Side-chain swaps in a minibinder against phosphinothricin N-acetyltransferase

The target is a bacterial phosphinothricin N-acetyltransferase.

Target sequence: MIREATTQDLPEILAIYNHAIVHTTAVYTYDETTLEERQHWFVDKVLAGIPVYVDVRDSKVVGFATYGSFRNWPAYQYTVEHSIYVHPDYQRQGIASRLLTQIEETLKARGYQTVVAGIDAANKGSIALHERHGFKHVGTMKKVGFKFDQWLDLAFYQKQLK

Starting binder sequence: DFEEFFEELEKDYKNLFDDFPEIARFIALLIKALRRAEGSKDYEKKLKRAKKFYKKLKKDLFGKDFKN

Folding the sequences together gives this model.
Amino acid sequence: MIREATTQDLPEILAIYNHAIVHTTAVYTYDETTLEERQHWFVDKVLAGIPVYVDVRDSKVVGFATYGSFRNWPAYQYTVEHSIYVHPDYQRQGIASRLLTQIEETLKARGYQTVVAGIDAANKGSIALHERHGFKHVGTMKKVGFKFDQWLDLAFYQKQLK
Amino acid sequence: DFEEFFEELEKDYKNLFDDFPEIARFIALLIKALRRAEGSKDYEKKLKRAKKFYKKLKKDLFGKDFKN
């Protein structure tokens, strides 16, 4: 069941986010973060009026998603970038697809024109997911990330919501 | 000026500090973020969003306790 996150969800959100930091290329940083950092992040979302969605199954957060500014100049105000994370033990159960659908519905209702996704070019599952949701490839930046002692290519996808 | 809301936040911070330190920390971060936003064009919107969120947060934390 998808609902908006509360502060009580932050420890489980943190655990999912830290797993993504340590074990995947979904987050371009190296070190785990703290509950206080996620609380600060969540306060910023609340004050901006930006929802954070959680998918909850059997009283457990199995994924979360949100969006934020694409770039910090006013002319980008109708373009956002999304973030979606799934609990490592609940992969390939349609959770990312359901969260992405919820993000798209929210963005359409709020009048956004464009949603952007930056995806590790090696992540074929995420690329296939986004293509199934109607995202289109717009370019790949070669060797812009460095993690796990290797260079990462970043593929950008976008979807027009109108 | 929303002095009553800030008074509520500060009171709840003190009351929750010992037993619910993570919630108290969230309240402290919320107070800090709102005070930093004072004077901005969107301050009233941020404050309205914070009040709505905080009302729901308190209902989720304490409303069921009084019902049960």
């Amino acid at each position: 069941m998808i609902r908006e996150a509360t502060t009580q969800d932050l420890p489980e959100i943190l655990a999912i986010y830290n797993h993504a930091i340590v074990h995947t290329t979904a987050v371009y940083t190296y070190d785990e973060t703290t509950l206080e950092e996620r609380q600060h992040w969540f306060v910023d979302k609340v004050l901006a009026g930006i929802p954070v969605y959680v998918d909850v199954r059997d009283s457990k957060v199995v994924g979360f998603a949100t969006y934020g500014s694409f770039r910090n100049w006013p002319a980008y105000q109708y373009t956002v970038e999304h973030s979606i994370y799934v609990h490592p033990d609940y992969q390939r159960q349609g959770i990312a697809s359901r969260l992405l659908t919820q993000i798209e519905e929210t963005l359409k209702a709020r009048g956004y024109q464009t949603v952007v996704a930056g995806i590790d070019a090696a992540n074929k599952g995420s690329i296939a997911l986004h293509e199934r949701h109607g995202f289109k490839h717009v370019g790949t930046m070669k060797k812009v990330g460095f993690k796990f002692d290797q260079w990462l290519d970043l593929a950008f996808y976008q979807k027009q919501l109108k | 000026d929303f002095e009553e809301f800030f008074e509520e936040l500060e009171k709840d911070y003190k009351n929750l500090f010992d037993d619910f330190p993570e919630i108290a920390r969230f309240i402290a971060l919320l107070i800090k973020a709102l005070r930093r936003a004072e004077g901005s064009k969107d301050y009233e919107k941020k404050l309205k969003r914070a009040k709505k969120f905080y009302k729901k947060l308190k209902k989720d934390l304490f409303g069921k306790d009084f019902k049960n």

All structures and binding changes described here are computed predictions, not measurements.

1. What R36Y and F53Y produce is much weaker predicted binding. Binder Phe53, on helix 3, lies against target Thr7, Phe42 and Val46; tyrosine keeps Phe42 and Val46 but loses Thr7. On binder helix 2, Tyr36 gives up the arginine's marginal contact with target His40, and Arg25 leaves target Glu36. The added hydroxyl at position 53 may suit this largely nonpolar patch poorly, although the swaps are not tested separately. The starting binder remains the parent sequence.

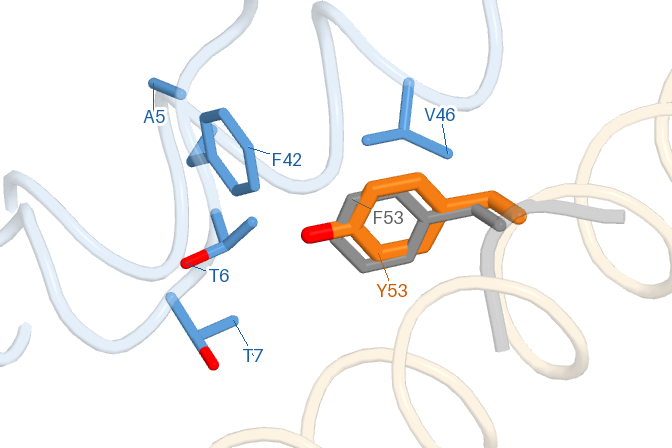
F53Y beside target Thr7, Phe42 and Val46, with the old side chain in gray, the new one in orange and target residues in blue. Here and below, any dashes link polar atoms that lie close in one sampled model; a bond that most other predictions lack is treated as absent in the text.

2. With L29F, A33I, R49N and A50G, predicted binding improves. On binder helix 2, Leu29 meets only target Gln39, whereas Phe29 also covers Glu36, His40 and Val43. Binder Ala33 grazes target Val43 and Leu47; Ile33 rests on both and adds His40 and Asp44. On helix 3, Asn49 keeps the arginine's hydrogen bond to the target Leu47 backbone, while its packing moves from Ala48 and Gly49 to Leu47. Binder position 50 stays peripheral. Elsewhere, binder Lys45 gains a hydrogen bond to the target Ala48 backbone, binder Phe26 trades target Phe42 for Leu10, and binder Glu22 disengages. Fuller coverage of the target helix plausibly explains the gain, and all four swaps enter the parent sequence.

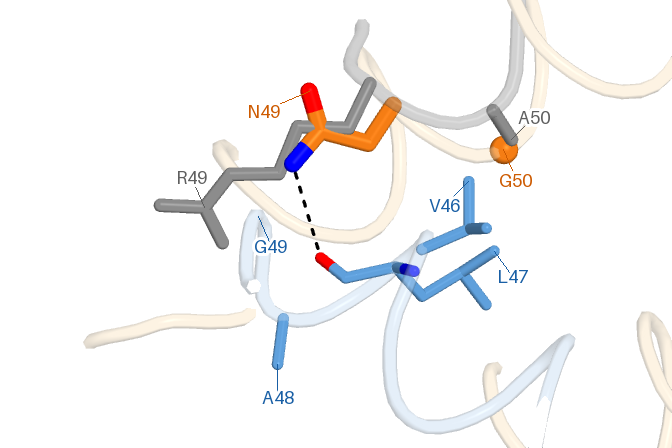
R49N and A50G beside target Val46, Leu47, Ala48 and Gly49.

3. Introduced into the parent sequence, R25K, F29Y and L57I produce a loss in predicted binding. Binder Arg25 leans on target Glu36 and hydrogen-bonds to Gln39; lysine has the same charge but does neither. Binder Tyr29 gains a hydrogen bond to target Asp44 while losing Glu36 and Gln39, and neighboring Ile33 comes away from target His40 and Val43. Binder position 57 loses a faint contact with target Thr7. The new hydrogen bond apparently cannot offset the looser fit of helix 2.

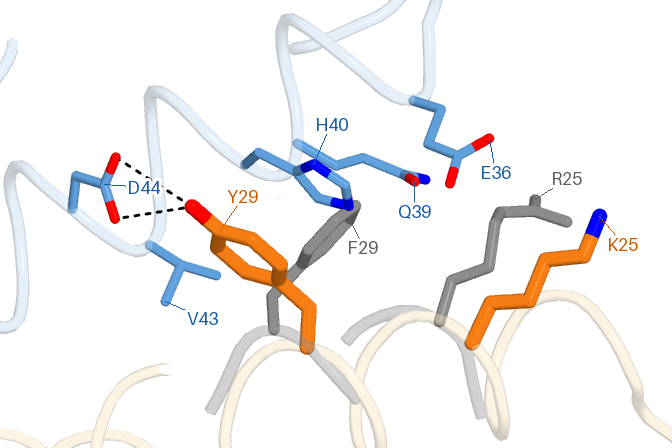
F29Y and R25K with target Glu36, Gln39, His40, Val43 and Asp44.

4. The F26Y, K46L, N49H form of the binder is predicted to grip the target far less tightly. In the parent sequence, Phe26 on helix 2 nestles among target Thr7, Leu10, Gln39 and Val43, while binder Lys46 and Asn49 hold target Leu47. The variant cannot be placed reliably on the target, so its contacts are unknown. Burying a hydroxyl at position 26 could be costly, but either helix 3 swap may also contribute.

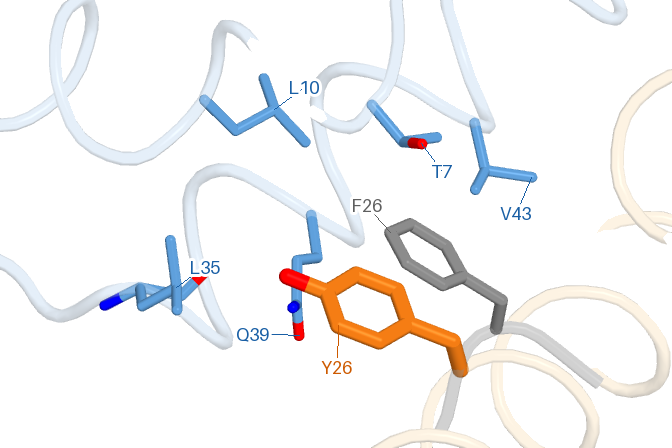
F26Y, overlaid on the parent's pose, with target Thr7, Leu10, Gln39 and Val43.

5. What K46A and F53L produce is much weaker modelled binding. Binder Lys46 lies along target Leu47, which alanine scarcely reaches. Binder Leu53 retains target Val43 and Val46 but loses the ring's contacts with Thr7 and Phe42. Both swaps remove nonpolar surface from helix 3, which suggests that side chains here need reach as well as hydrophobic character.

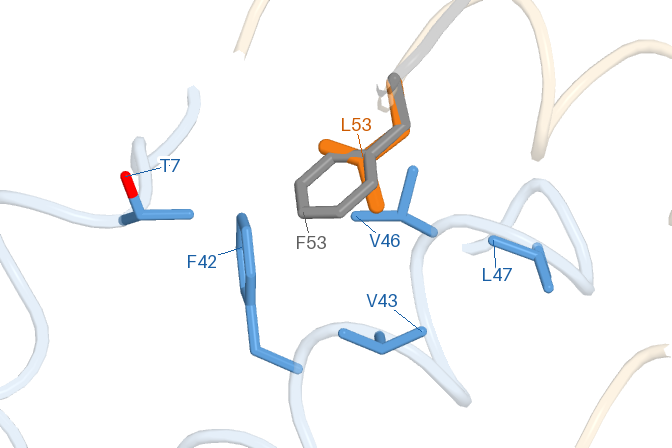
F53L with target Thr7, Phe42, Val43, Val46 and Leu47.

6. With N49S, F53M, K56H and L57F, predicted binding worsens sharply. All four swaps fall on binder helix 3. They replace Asn49, which bonds to the target Leu47 backbone, and the Phe53 ring, along with Lys56 and Leu57, which only skim target Thr6 and Thr7, respectively. No dependable arrangement of the complex emerges, so the loss cannot be traced to a particular contact.

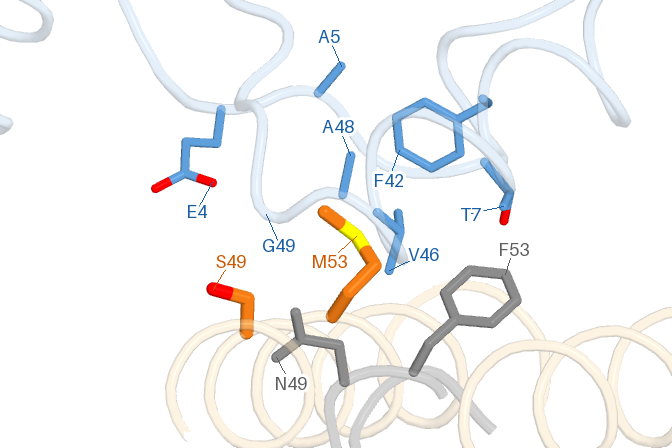
F53M and N49S with target Thr7, Phe42, Val46, Ala48 and Gly49.

7. Introduced into the parent sequence, Y43F and L61F produce a gain in predicted binding. Neither of these binder helix 3 positions touches the target consistently, before or after the swap, so the contacts do not explain the result. An effect on the packing of the binder's own helices is possible. Both swaps are carried forward.

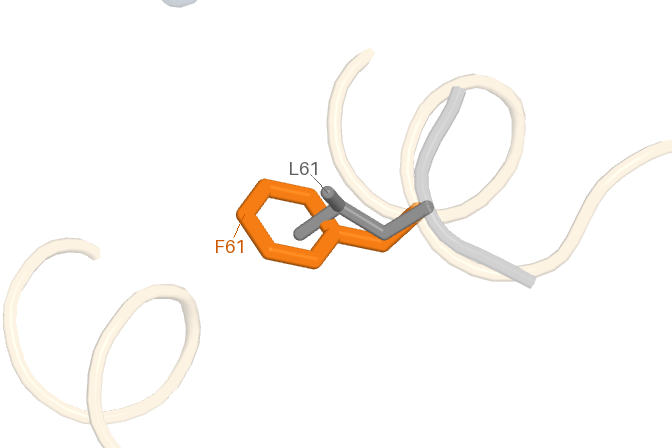
L61F, with no target residue near enough to be drawn.

8. The R25E, F53M form of the binder is expected to grip the target far less tightly. Binder Glu25 lacks the arginine's hydrogen bond to target Gln39 and puts a negative charge beside target Glu36. Binder Met53, like leucine earlier, holds target Val43 and Val46 but misses Thr7 and Phe42. Helix 2 also loses some packing, although binder Asp60 gains a backbone hydrogen bond to target Gln8. Charge repulsion and removal of the ring are both plausible causes.

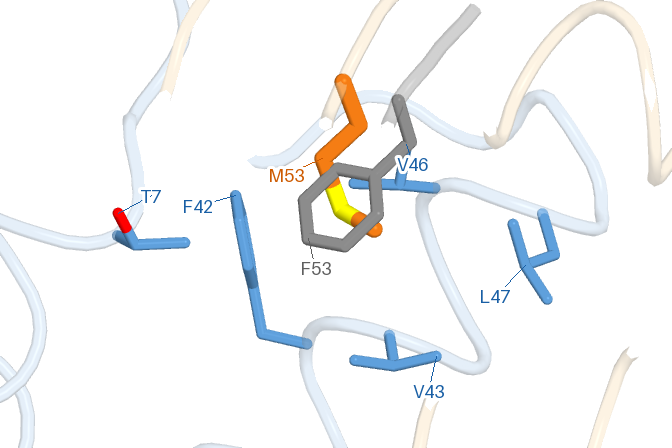
F53M with target Thr7, Phe42, Val43, Val46 and Leu47.

9. What F26H and K46Q produce is weaker computed binding. Binder His26 still meets target Thr7 and Gln39, and adds a hydrogen bond to the latter, but loses the nonpolar Leu10 and Val43. Binder Gln46 rests on target Leu47 as lysine does. The contacts therefore point toward position 26, where a polar ring seems a poor substitute for hydrophobic packing, though the lost charge at position 46 could also matter.

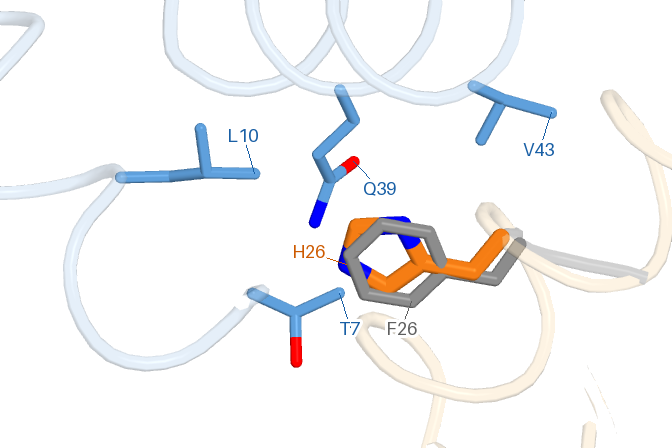
F26H with target Thr7, Leu10, Gln39 and Val43.

10. With F29S, K45M and N49L, predicted binding roughly holds. Binder Ser29 loses target Glu36 and Gln39, but stays against His40 and Val43 and hydrogen-bonds to His40. Binder Met45 and Leu49 touch target Ala48 and Leu47, respectively, without the earlier hydrogen bonds to their backbone. Neither those bonds nor the ring at position 29 appears essential, although gains and losses may be cancelling. The parent sequence is unchanged.

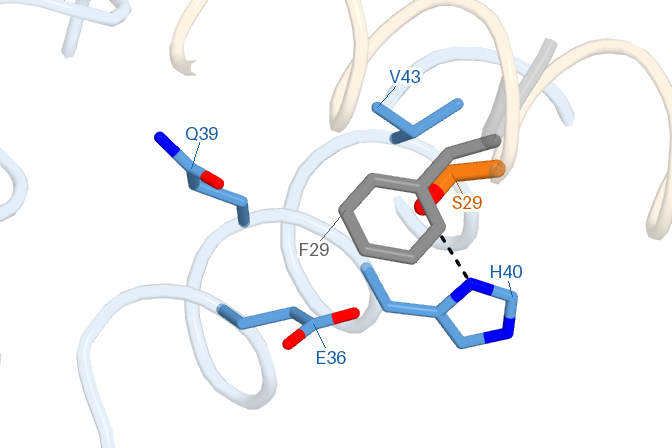
F29S with target Glu36, Gln39, His40 and Val43.

11. Introduced into the parent sequence, F2A, F17K and L30I produce a gain in modelled binding. Binder positions 2 and 17, on helix 1, make no lasting target contact in either form. On helix 2, Ile30 only brushes target Val43 and Leu47, against which Leu30 sits firmly. Binder Phe53 now reaches target Leu47, so the interface may settle differently, but the contacts offer no clear explanation. All three swaps join the parent sequence.

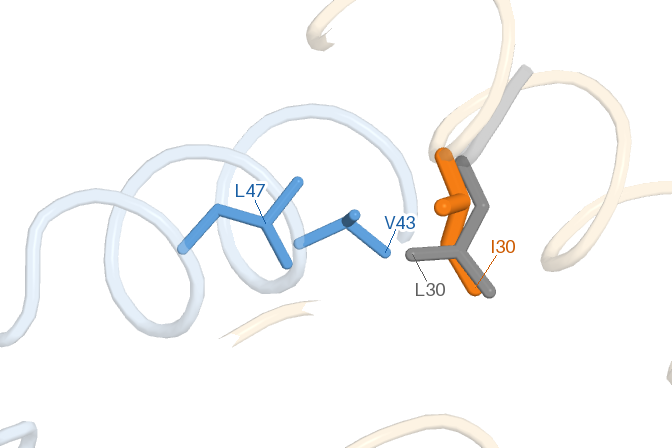
L30I with target Val43 and Leu47.

12. The K32L, K45R, F53K, L57A form of the binder is predicted to grip the target far less tightly. In the parent sequence, Lys32 lies on target His40, Lys45 bonds to the target Ala48 backbone, and Leu57 grazes target Thr7. Binder Phe53 spans target Thr7, Val43, Val46 and Leu47. A charged lysine is probably unfavorable on that mostly nonpolar surface, but the variant's placement is too uncertain to confirm this.

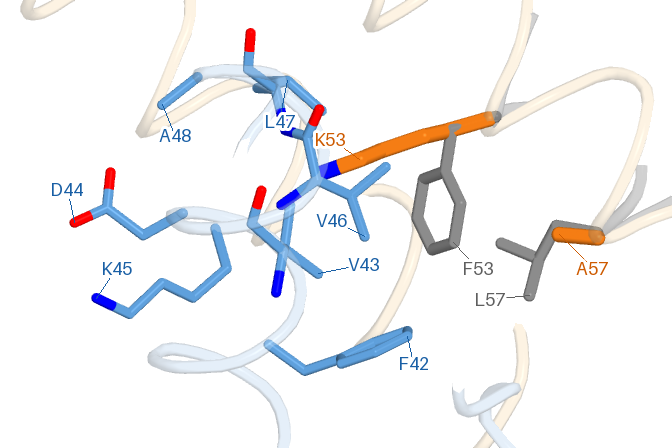
F53K and L57A, overlaid on the parent's pose, with target Phe42, Val43, Val46 and Leu47.

13. What R25S, K46R, N49D and F53L produce is much weaker predicted binding. The swaps replace binder Arg25, the partner of target Glu36 and Gln39, together with helix 3 side chains that surround target Leu47. Unlike asparagine, a charged aspartate side chain cannot donate a hydrogen bond, and leucine at position 53 showed less reach than phenylalanine in variant 5. These explanations are tentative because the complex has no well-defined geometry.

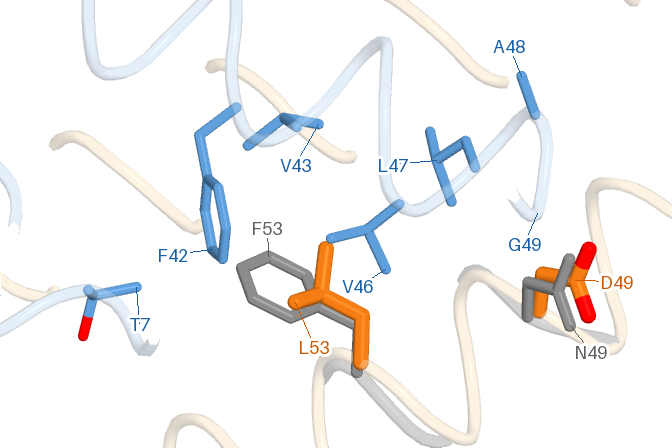
F53L and N49D with target Thr7, Val43, Val46, Leu47 and Ala48.

14. With F29D and I33K, computed binding stays about level. Binder Asp29, like serine earlier, hydrogen-bonds to target His40 and keeps Val43 while losing Glu36 and Gln39. Binder Lys33 gives up the isoleucine's packing on target His40 and Val43, but bonds to the His40 backbone and forms a salt bridge with Asp44. Binder Lys32 and Phe53 lose target His40 and Leu47, respectively. Well-matched polar contacts appear to compensate for the lost packing without bettering it, and the swaps are not kept.

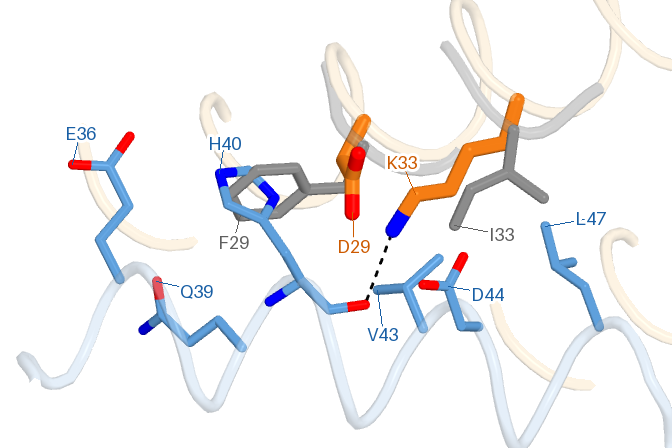
I33K and F29D with target His40, Val43, Asp44 and Leu47.

15. Introduced into the parent sequence, F26L, I30V, K32E and F53N produce a loss in predicted binding. Binder Leu26 keeps target Thr7 and Gln39 but misses Leu10 and Val43, and binder Asn53 retains only target Val46. Binder Glu32 hardly meets target His40, on which the lysine rests. Binder Val30 sits more firmly on target Val43 than isoleucine does, which seems too little to offset the removal of both aromatic rings.

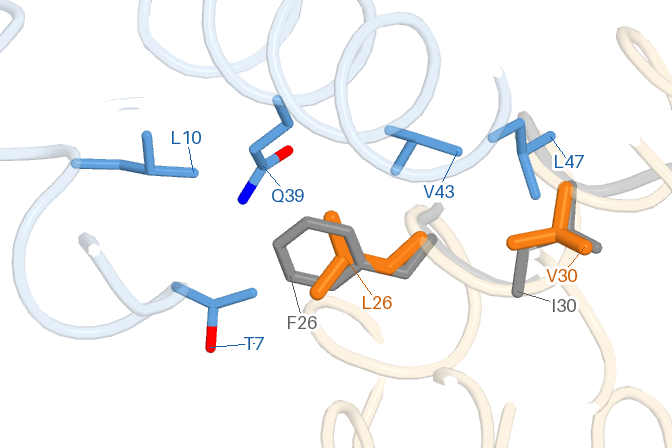
F26L and I30V with target Thr7, Leu10, Gln39, Val43 and Leu47.

16. The F20Y, K48E form of the binder is expected to grip the target about as tightly as the parent sequence. Binder position 20 is in a loop and position 48 is on helix 3, and neither engages the target steadily with either side chain. This may be why an added hydroxyl and a charge reversal are tolerated. Neither swap is retained.

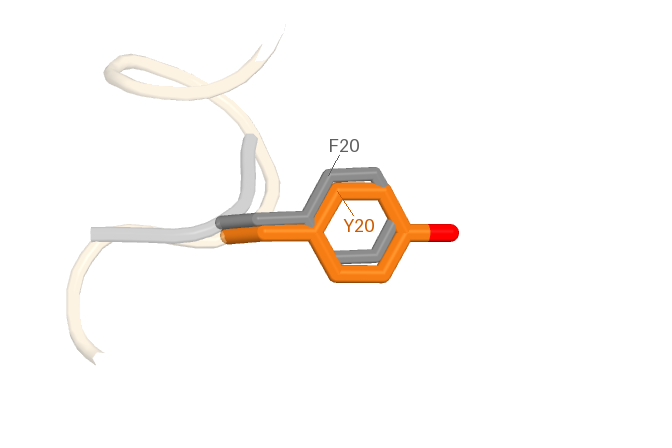
F20Y, with no target residue near enough to be drawn.

17. What D1S, E7K and S40T produce is essentially unaltered predicted binding. Binder positions 1 and 40 lie in loops and position 7 on helix 1, all without stable target contact before or after. The shift toward positive charge at these sites seems to matter little, and the parent sequence stands.

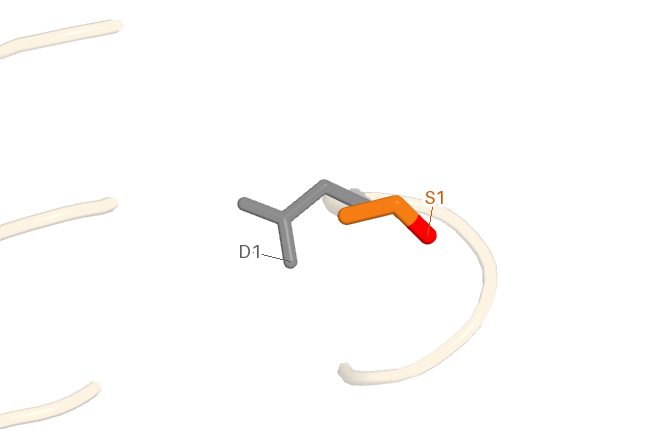
D1S, with no target residue near enough to be drawn.

The best design is variant 11, which is predicted to bind far better than the starting binder and has a confidently modelled interface. It combines L29F, A33I, R49N and A50G with Y43F and L61F, followed by F2A, F17K and L30I.

Final binder sequence: DAEEFFEELEKDYKNLKDDFPEIARFIAFIIKILRRAEGSKDFEKKLKNGKKFYKKLKKDFFGKDFKN

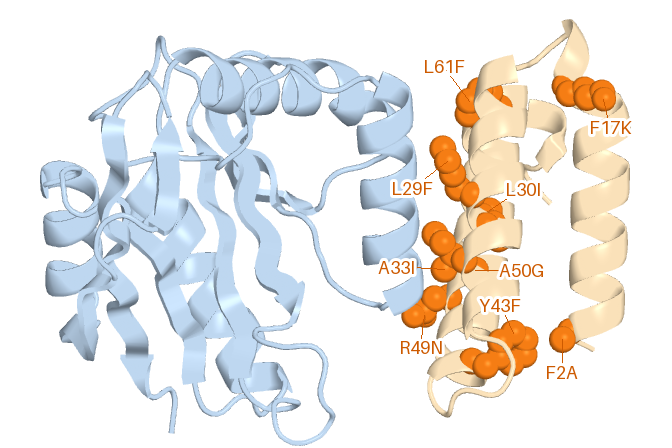
The whole final complex, with the target in pale blue, the binder in pale orange and side chains that differ from the start as orange spheres.

The predictions favor a binder whose helices 2 and 3 cover the target helix from Glu36 to Ala48 and extend to Thr7 and Leu10. They favor phenylalanine at binder positions 26 and 53, over the nonpolar surface formed by target Leu10, Val43, Val46 and Leu47. They also favor binder Arg25 against target Glu36 and Gln39. Every variant that replaces one of these three residues fares worse, although always alongside other swaps. The same holds for binder Lys46, which joins binder Leu34 and Asn49 around target Leu47.

Other binder positions allow more choice. Phe29 and Ile33 pack broadly around target His40, supported by binder Lys32, but polar side chains that pair with target His40 or Asp44 give similar predicted binding. Binder Lys45 and Asn49 hydrogen-bond to the backbone at the end of the target helix, where nonpolar replacements are tolerated in one combination. The predictions argue against smaller, polar or hydroxyl-bearing side chains at binder positions 26 and 53, and against a negative charge at position 25 beside target Glu36.